Interviewer: An arginine on one of the target's strands meets both the nanobody's framework and its CDR3. The target is a HicA family toxin from a type II toxin-antitoxin system, and both chains are numbered sequentially.

Target: MPELPVLNARQVIAALKTAGFEVIRQKGSHVRLQHPDGRTVTVPDHRGQDIGRGLLRKILRDAELSRDEFVSLLKK

Starting nanobody: QVQLVESGGGLVQAGGSLRLSCAASGSISSNDDAGWYRQAPGKQRELVAAIDGRGDTDYADSVKGRFTISRDNAKNTVYLQMNSLKPGDTAVYYCNLLRLGEDWYDDYWGQGTQVTVSS

Modelled complex:
Amino acid sequence: MPELPVLNARQVIAALKTAGFEVIRQKGSHVRLQHPDGRTVTVPDHRGQDIGRGLLRKILRDAELSRDEFVSLLKK
Amino acid sequence: QVQLVESGGGLVQAGGSLRLSCAASGSISSNDDAGWYRQAPGKQRELVAAIDGRGDTDYADSVKGRFTISRDNAKNTVYLQMNSLKPGDTAVYYCNLLRLGEDWYDDYWGQGTQVTVSS
Repeated sequence: MPELPVLNARQVIAALKTAGFEVIRQKGSHVRLQHPDGRTVTVPDHRGQDIGRGLLRKILRDAELSRDEFVSLLKK
Repeated sequence: QVQLVESGGGLVQAGGSLRLSCAASGSISSNDDAGWYRQAPGKQRELVAAIDGRGDTDYADSVKGRFTISRDNAKNTVYLQMNSLKPGDTAVYYCNLLRLGEDWYDDYWGQGTQVTVSS
């Protein structure tokens, strides 16, 4: 059971980009990313704050990434 | 939970106009980012236009000057006015409502409405 590390928004966004997501719009601190197949996620990028556990789970769910897949993307 | 229903699609000749509507089942909030996406057969879904709660808009380069997004929060409706339509605008158009909080978001999508532009 791999535990997700504590991550900030920049680390989450970088992993999503490695998975093929592109930034398509930013509204204030919220960054919206879309994969070519239509999957979309939004990442709040609050400087100096880590992404909360519940929010990260929602982001991974919307990105359709398992914990193992996401952890692999962080090792990039 | 918000449900979105698009209407106003159809068949139109090149150079013509259509107005798409997106009715929300609940209130549209000042924290909502509303948008229209489109997907043509065999192509990736793309963002066409977006409007935030302050009325600030953003458009894909391919539609600038021809399409106008607007919102009427009193009617819980988002619109897309499409002018000078081209065959390349043929697609299913989807309404999106992105509800933003400080540390969360909710994402709502409509079922889509077909727009077909004939030459």

What surrounds that arginine?

Designer: Target R32 meets binder Y37, N96, L98 and D107. All structures and outcomes here are computed, not measured.

Interviewer: Would D33->S + L98->A + L100->G improve the binder?

Designer: Probably not; it looks far worse, with no reliable pose. Shrinking these side chains plausibly sacrifices D33's salt bridge to target R25 and the leucines' packing on target R32, K27 and H30.

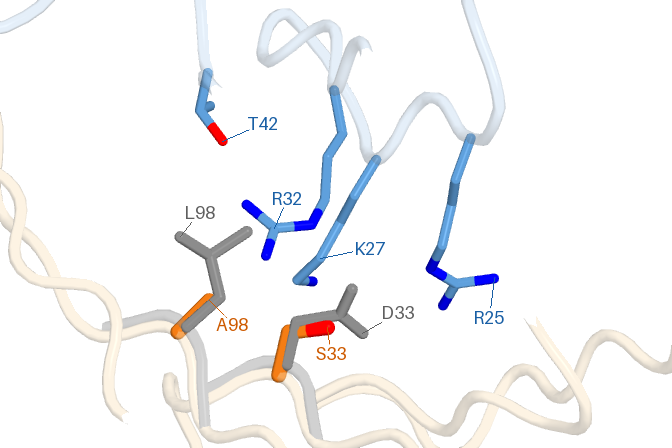
D33->S and L98->A overlaid on the baseline pose near target R25 and R32, with old side chains gray, new ones orange and target residues blue. Each close-up shows one of several predicted models, with close polar atoms joined by dashes; only those that persist from model to model count as bonds in the text.

Interviewer: Where does D52->N + Y105->L + D106->E stand against the baseline?

Designer: Far behind, with the predicted docking uncertain. Asparagine lacks D52's charge for target K27. Leucine cannot copy Y105's hydrogen bond to target D62, and may fill less of the space by V41, T42, L55 and K58.

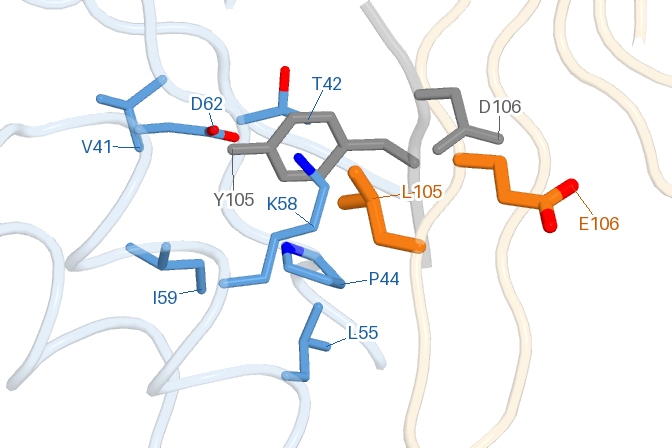
Y105->L and D106->E near target T42, L55, K58 and D62.

Interviewer: Consider N96->Y + E102->Y + D103->V. What happens to binding?

Designer: It is predicted to fall, and no clear pose emerges. N96 hydrogen-bonds to target R32, where tyrosine may be too bulky, though the other mutations could contribute.

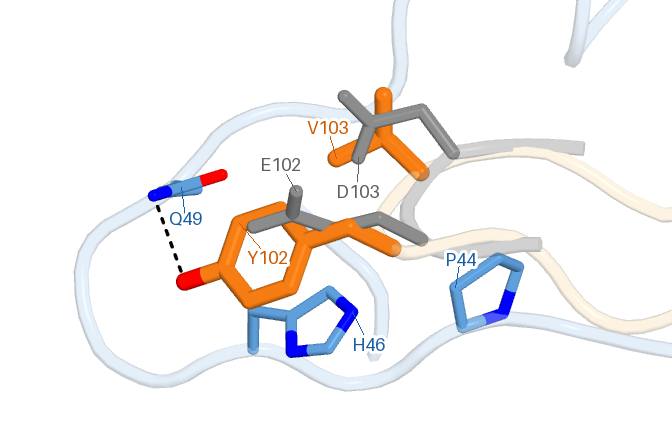
E102->Y and D103->V near target H46 and Q49.

Interviewer: Does L100->F + D106->P + D107->E raise, lower or preserve binding?

Designer: It lowers predicted binding sharply, leaving the placement unresolved. D106 only grazes target K58, but proline could distort the backbone between Y105 and D107, which both grip the target.

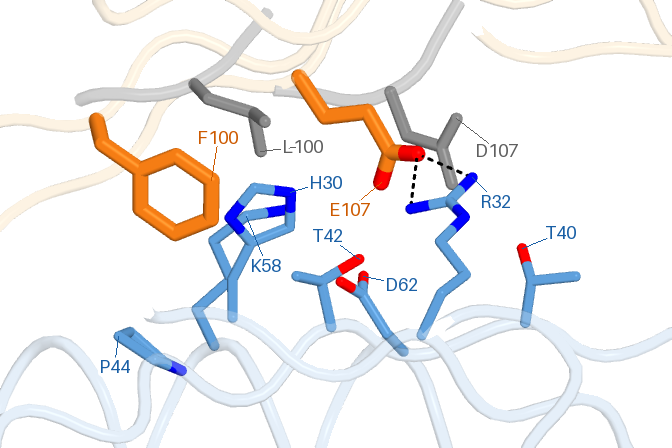
L100->F and D107->E near target H30, R32 and T40.

Interviewer: Would D103->Y + D107->I help?

Designer: Probably not; it looks worse and lacks a dependable pose. D107 makes a salt bridge with target R32 and a hydrogen bond to T40, and isoleucine's side chain can do neither.

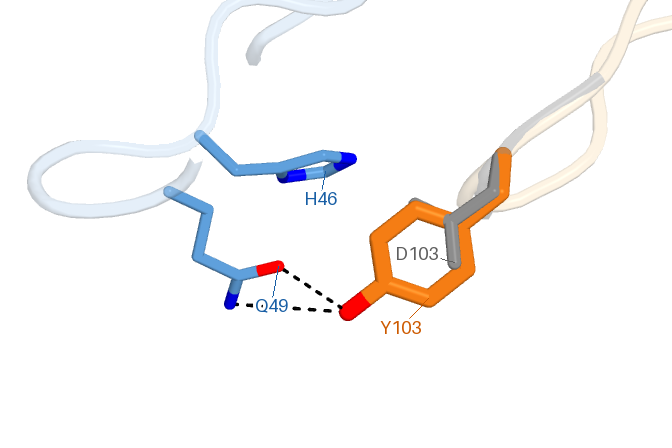
D103->Y near target H46 and Q49.

Interviewer: How does D33->Y + L100->I + D106->S compare?

Designer: It is predicted far behind, with no settled pose. Losing D33's charge beside target R25 is a plausible cause, but the mutations can't be separated.

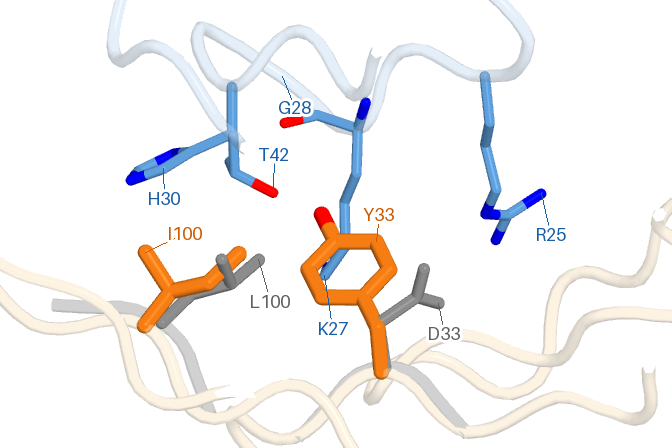
L100->I and D33->Y overlaid on the baseline pose near target R25, K27 and H30.

Interviewer: Take L98->K + E102->Q. What is the effect?

Designer: A large predicted drop, without a credible pose. L98 lies against target R32, so lysine would probably bring like charges together.

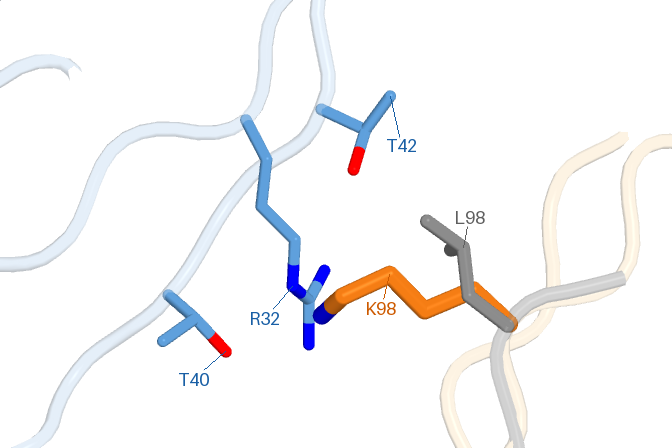
L98->K overlaid on the baseline pose near target R32, T40 and T42.

Interviewer: Does L100->F + G101->D raise or lower binding?

Designer: It lowers it in the prediction. F100 keeps target H30 but trades K27 for T42, while D101 loses glycine's backbone bond to H30. Binder W104 gains packing on the target helix, but binder D52's salt bridge to K27 disappears.

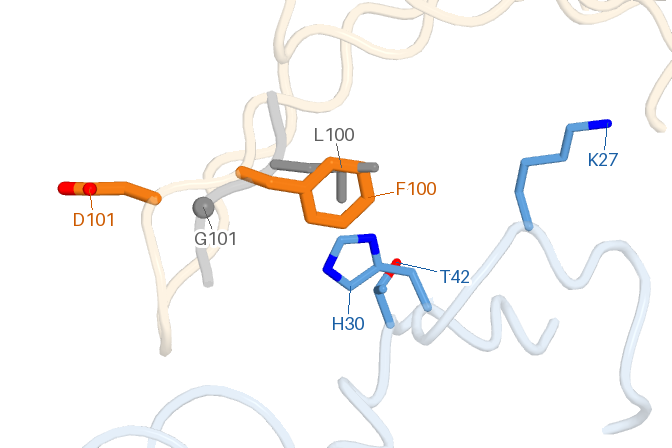
L100->F and G101->D near target K27, H30 and T42.

Interviewer: Would L100->F + D107->E be an improvement?

Designer: Probably not; it looks worse. E107 keeps the bonds to target R32 and T40, but binder D33 and D52 lose their salt bridges, perhaps because F100's ring shifts the fit. The same pair with D106->P fares worse still, which implicates the proline there.

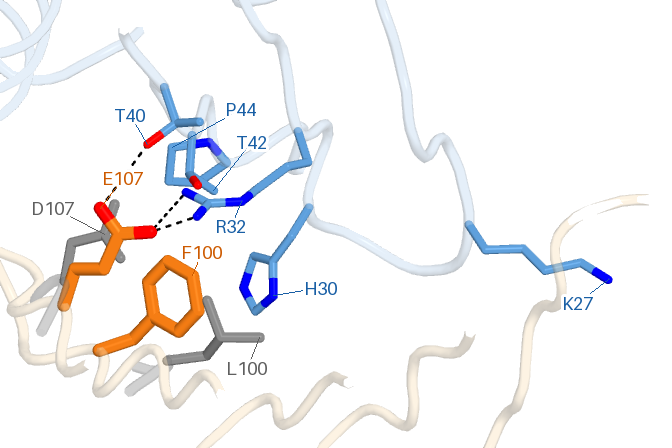
L100->F and D107->E near target K27, H30, R32 and T40.

Interviewer: Where does E102->M + D103->H + D107->Y land?

Designer: Far behind the baseline, with no trustworthy predicted pose. Target R32 again loses its acidic partner, a likely cost, though the neighboring loop changes too.

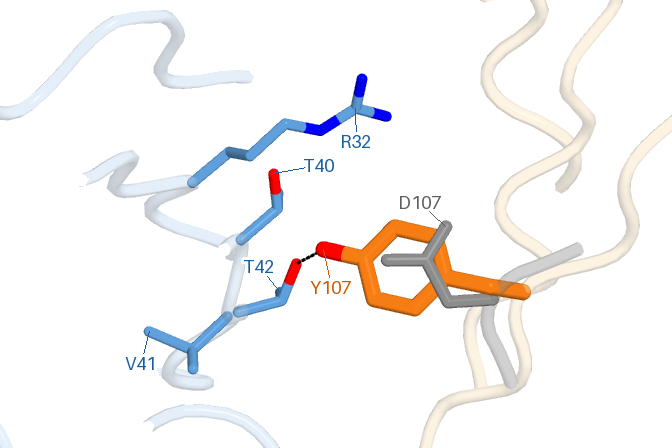
D107->Y near target R32, T40 and T42.

Interviewer: Consider D52->L + D58->N. How does binding respond?

Designer: It is expected to fall steeply, and the docking is unclear. These CDR2 aspartates pair with target K27 and R25 respectively, so neutralizing both probably leaves that basic patch poorly matched.

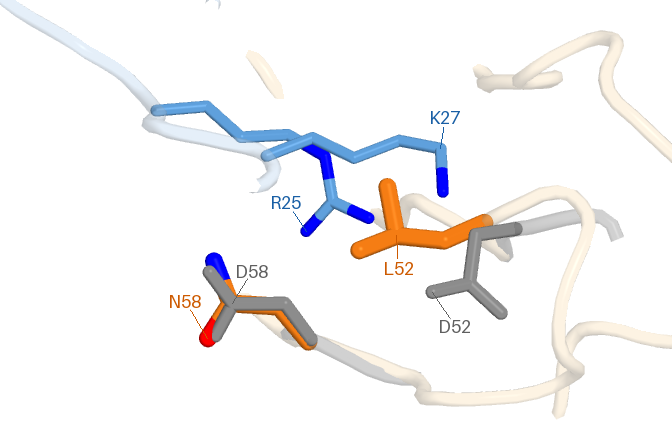
D52->L and D58->N overlaid on the baseline pose near target R25 and K27.

Interviewer: Does D33->G + E102->F raise, lower or preserve binding?

Designer: It lowers predicted binding. F102 keeps the backbone bond to target H46 and adds packing on H46 and Q49. However, G33 gives up target R25 and binder D52 loses its salt bridge, which may outweigh that gain.

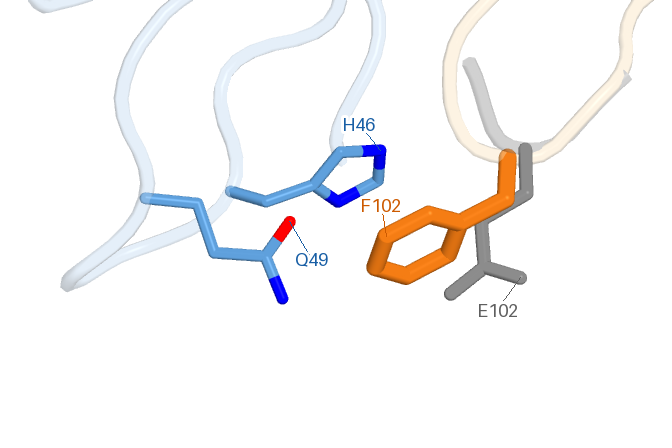
E102->F near target H46 and Q49.

Interviewer: Would D33->N + I51->T + D58->E do better?

Designer: Probably not; it looks worse, with an uncertain pose. Binder I51 only brushes target R25, so I suspect that arginine's acidic partners: D33 loses its charge and D58 is lengthened.

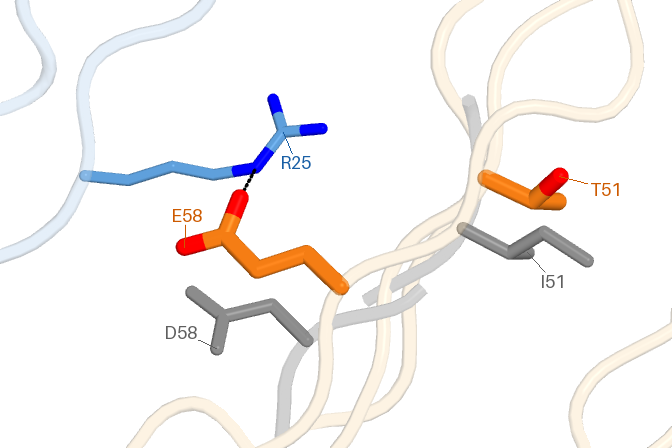
D58->E and I51->T near target R25.

Interviewer: Where does I51->V + L100->I stand?

Designer: Ahead in the prediction, so it becomes the baseline. V51 still just brushes target R25. I100 keeps target H30 and exchanges K27 for P44, while binder D33 gains packing on R25 and H30 and a hydrogen bond to H30. Binder G101 loses its bond to H30. The branched isoleucine may seat the loop better, but neither mutation is isolated.

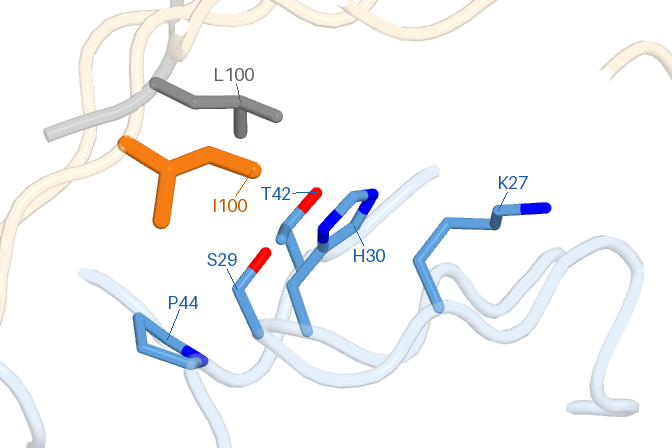
L100->I near target K27, H30 and P44.

Interviewer: Consider E102->I + D103->Q. What does that do?

Designer: It raises predicted binding, and both carry forward. I102 gives up a backbone bond to target H46 but packs on both H46 and Q49. D103 hydrogen-bonds to the backbone of target G52 and lies against L55; Q103 leaves L55 and bonds to the backbone of both D50 and G52. Glutamine is longer and can donate hydrogen bonds, which may suit that loop.

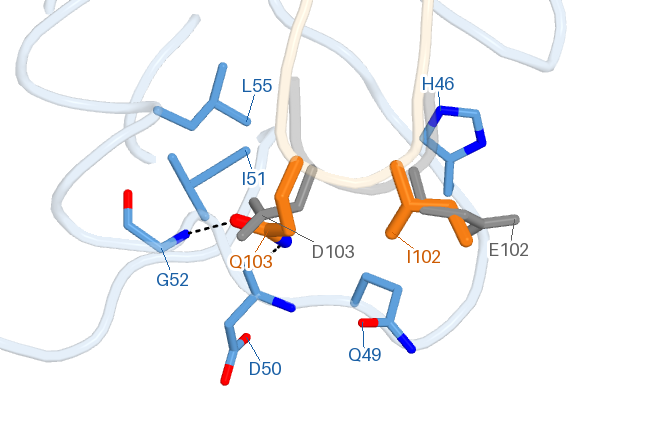
D103->Q and E102->I near target H46, Q49, D50 and G52.

Interviewer: Does V51->I + T57->G + G101->Y raise, lower or preserve binding?

Designer: It raises it in the prediction, giving a new baseline with binder I51 restored. G57 drops threonine's faint contact with target R25 and K27, and Y101 keeps the backbone bond to target H46 that glycine makes by this stage. Binder D52 regains its packing and salt bridge with K27, and I100 moves from target P44 to S29. The contacts don't reveal which mutation is responsible.

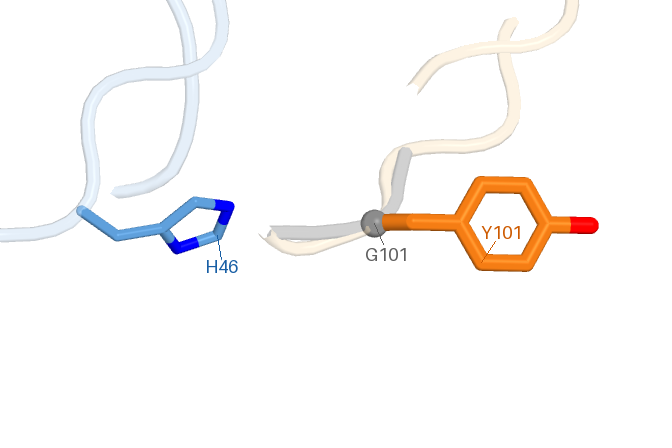
G101->Y near target H46.

Interviewer: Would A50->W + N96->K improve the binder?

Designer: Probably not; it looks far worse, with no convincing pose. Tryptophan may crowd target R25 where binder A50 fits against it, and lysine replaces a hydrogen-bond partner of R32 with a like charge.

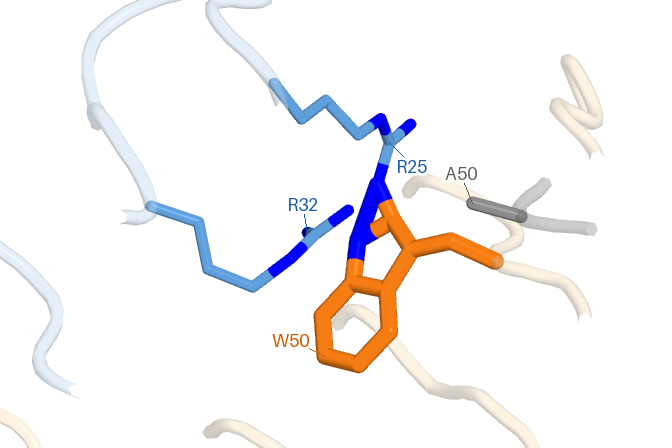
A50->W near target R25 and R32.

Interviewer: Which design comes out best?

Designer: The one carrying T57->G + L100->I + G101->Y + E102->I + D103->Q. It is predicted to bind far better than the start, with a confidently modelled interface.

Final nanobody: QVQLVESGGGLVQAGGSLRLSCAASGSISSNDDAGWYRQAPGKQRELVAAIDGRGDGDYADSVKGRFTISRDNAKNTVYLQMNSLKPGDTAVYYCNLLRIYIQWYDDYWGQGTQVTVSS

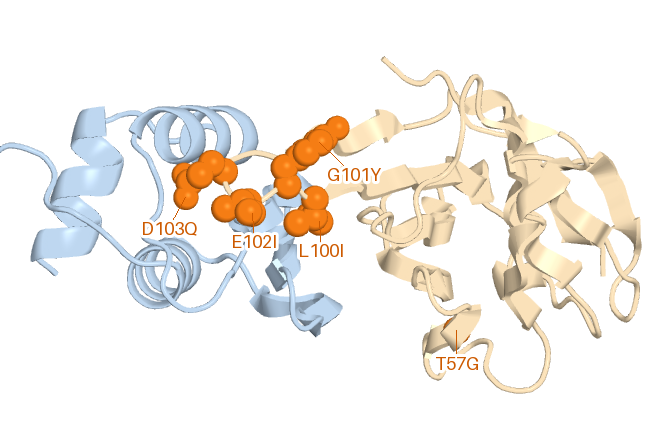
The final complex, with the target pale blue, the binder pale orange and side chains that differ from the start as orange spheres.

Interviewer: What does this target want from a binder?

Designer: The predictions favor acids facing its basic strands: binder D33 and D58 at target R25, D52 at K27, and D107 at R32. They keep binder A50 small, with N96 and Y37 hydrogen-bonding to R32 and L98 packing against it. In CDR3 they favor isoleucine at 100 against target H30, a nonpolar residue at 102 against H46 and Q49, and glutamine at 103 reaching the target's backbone. Binder W104 and Y105 cover the helix at target L55 and K58, with Y105 bonding to D62.

Mutations come in groups here, so single-position preferences are inferences. With that caution, avoid removing those strand-facing acids, placing lysine beside target R32, adding bulk at binder 50 or 96, or using phenylalanine at 100 or proline at 106.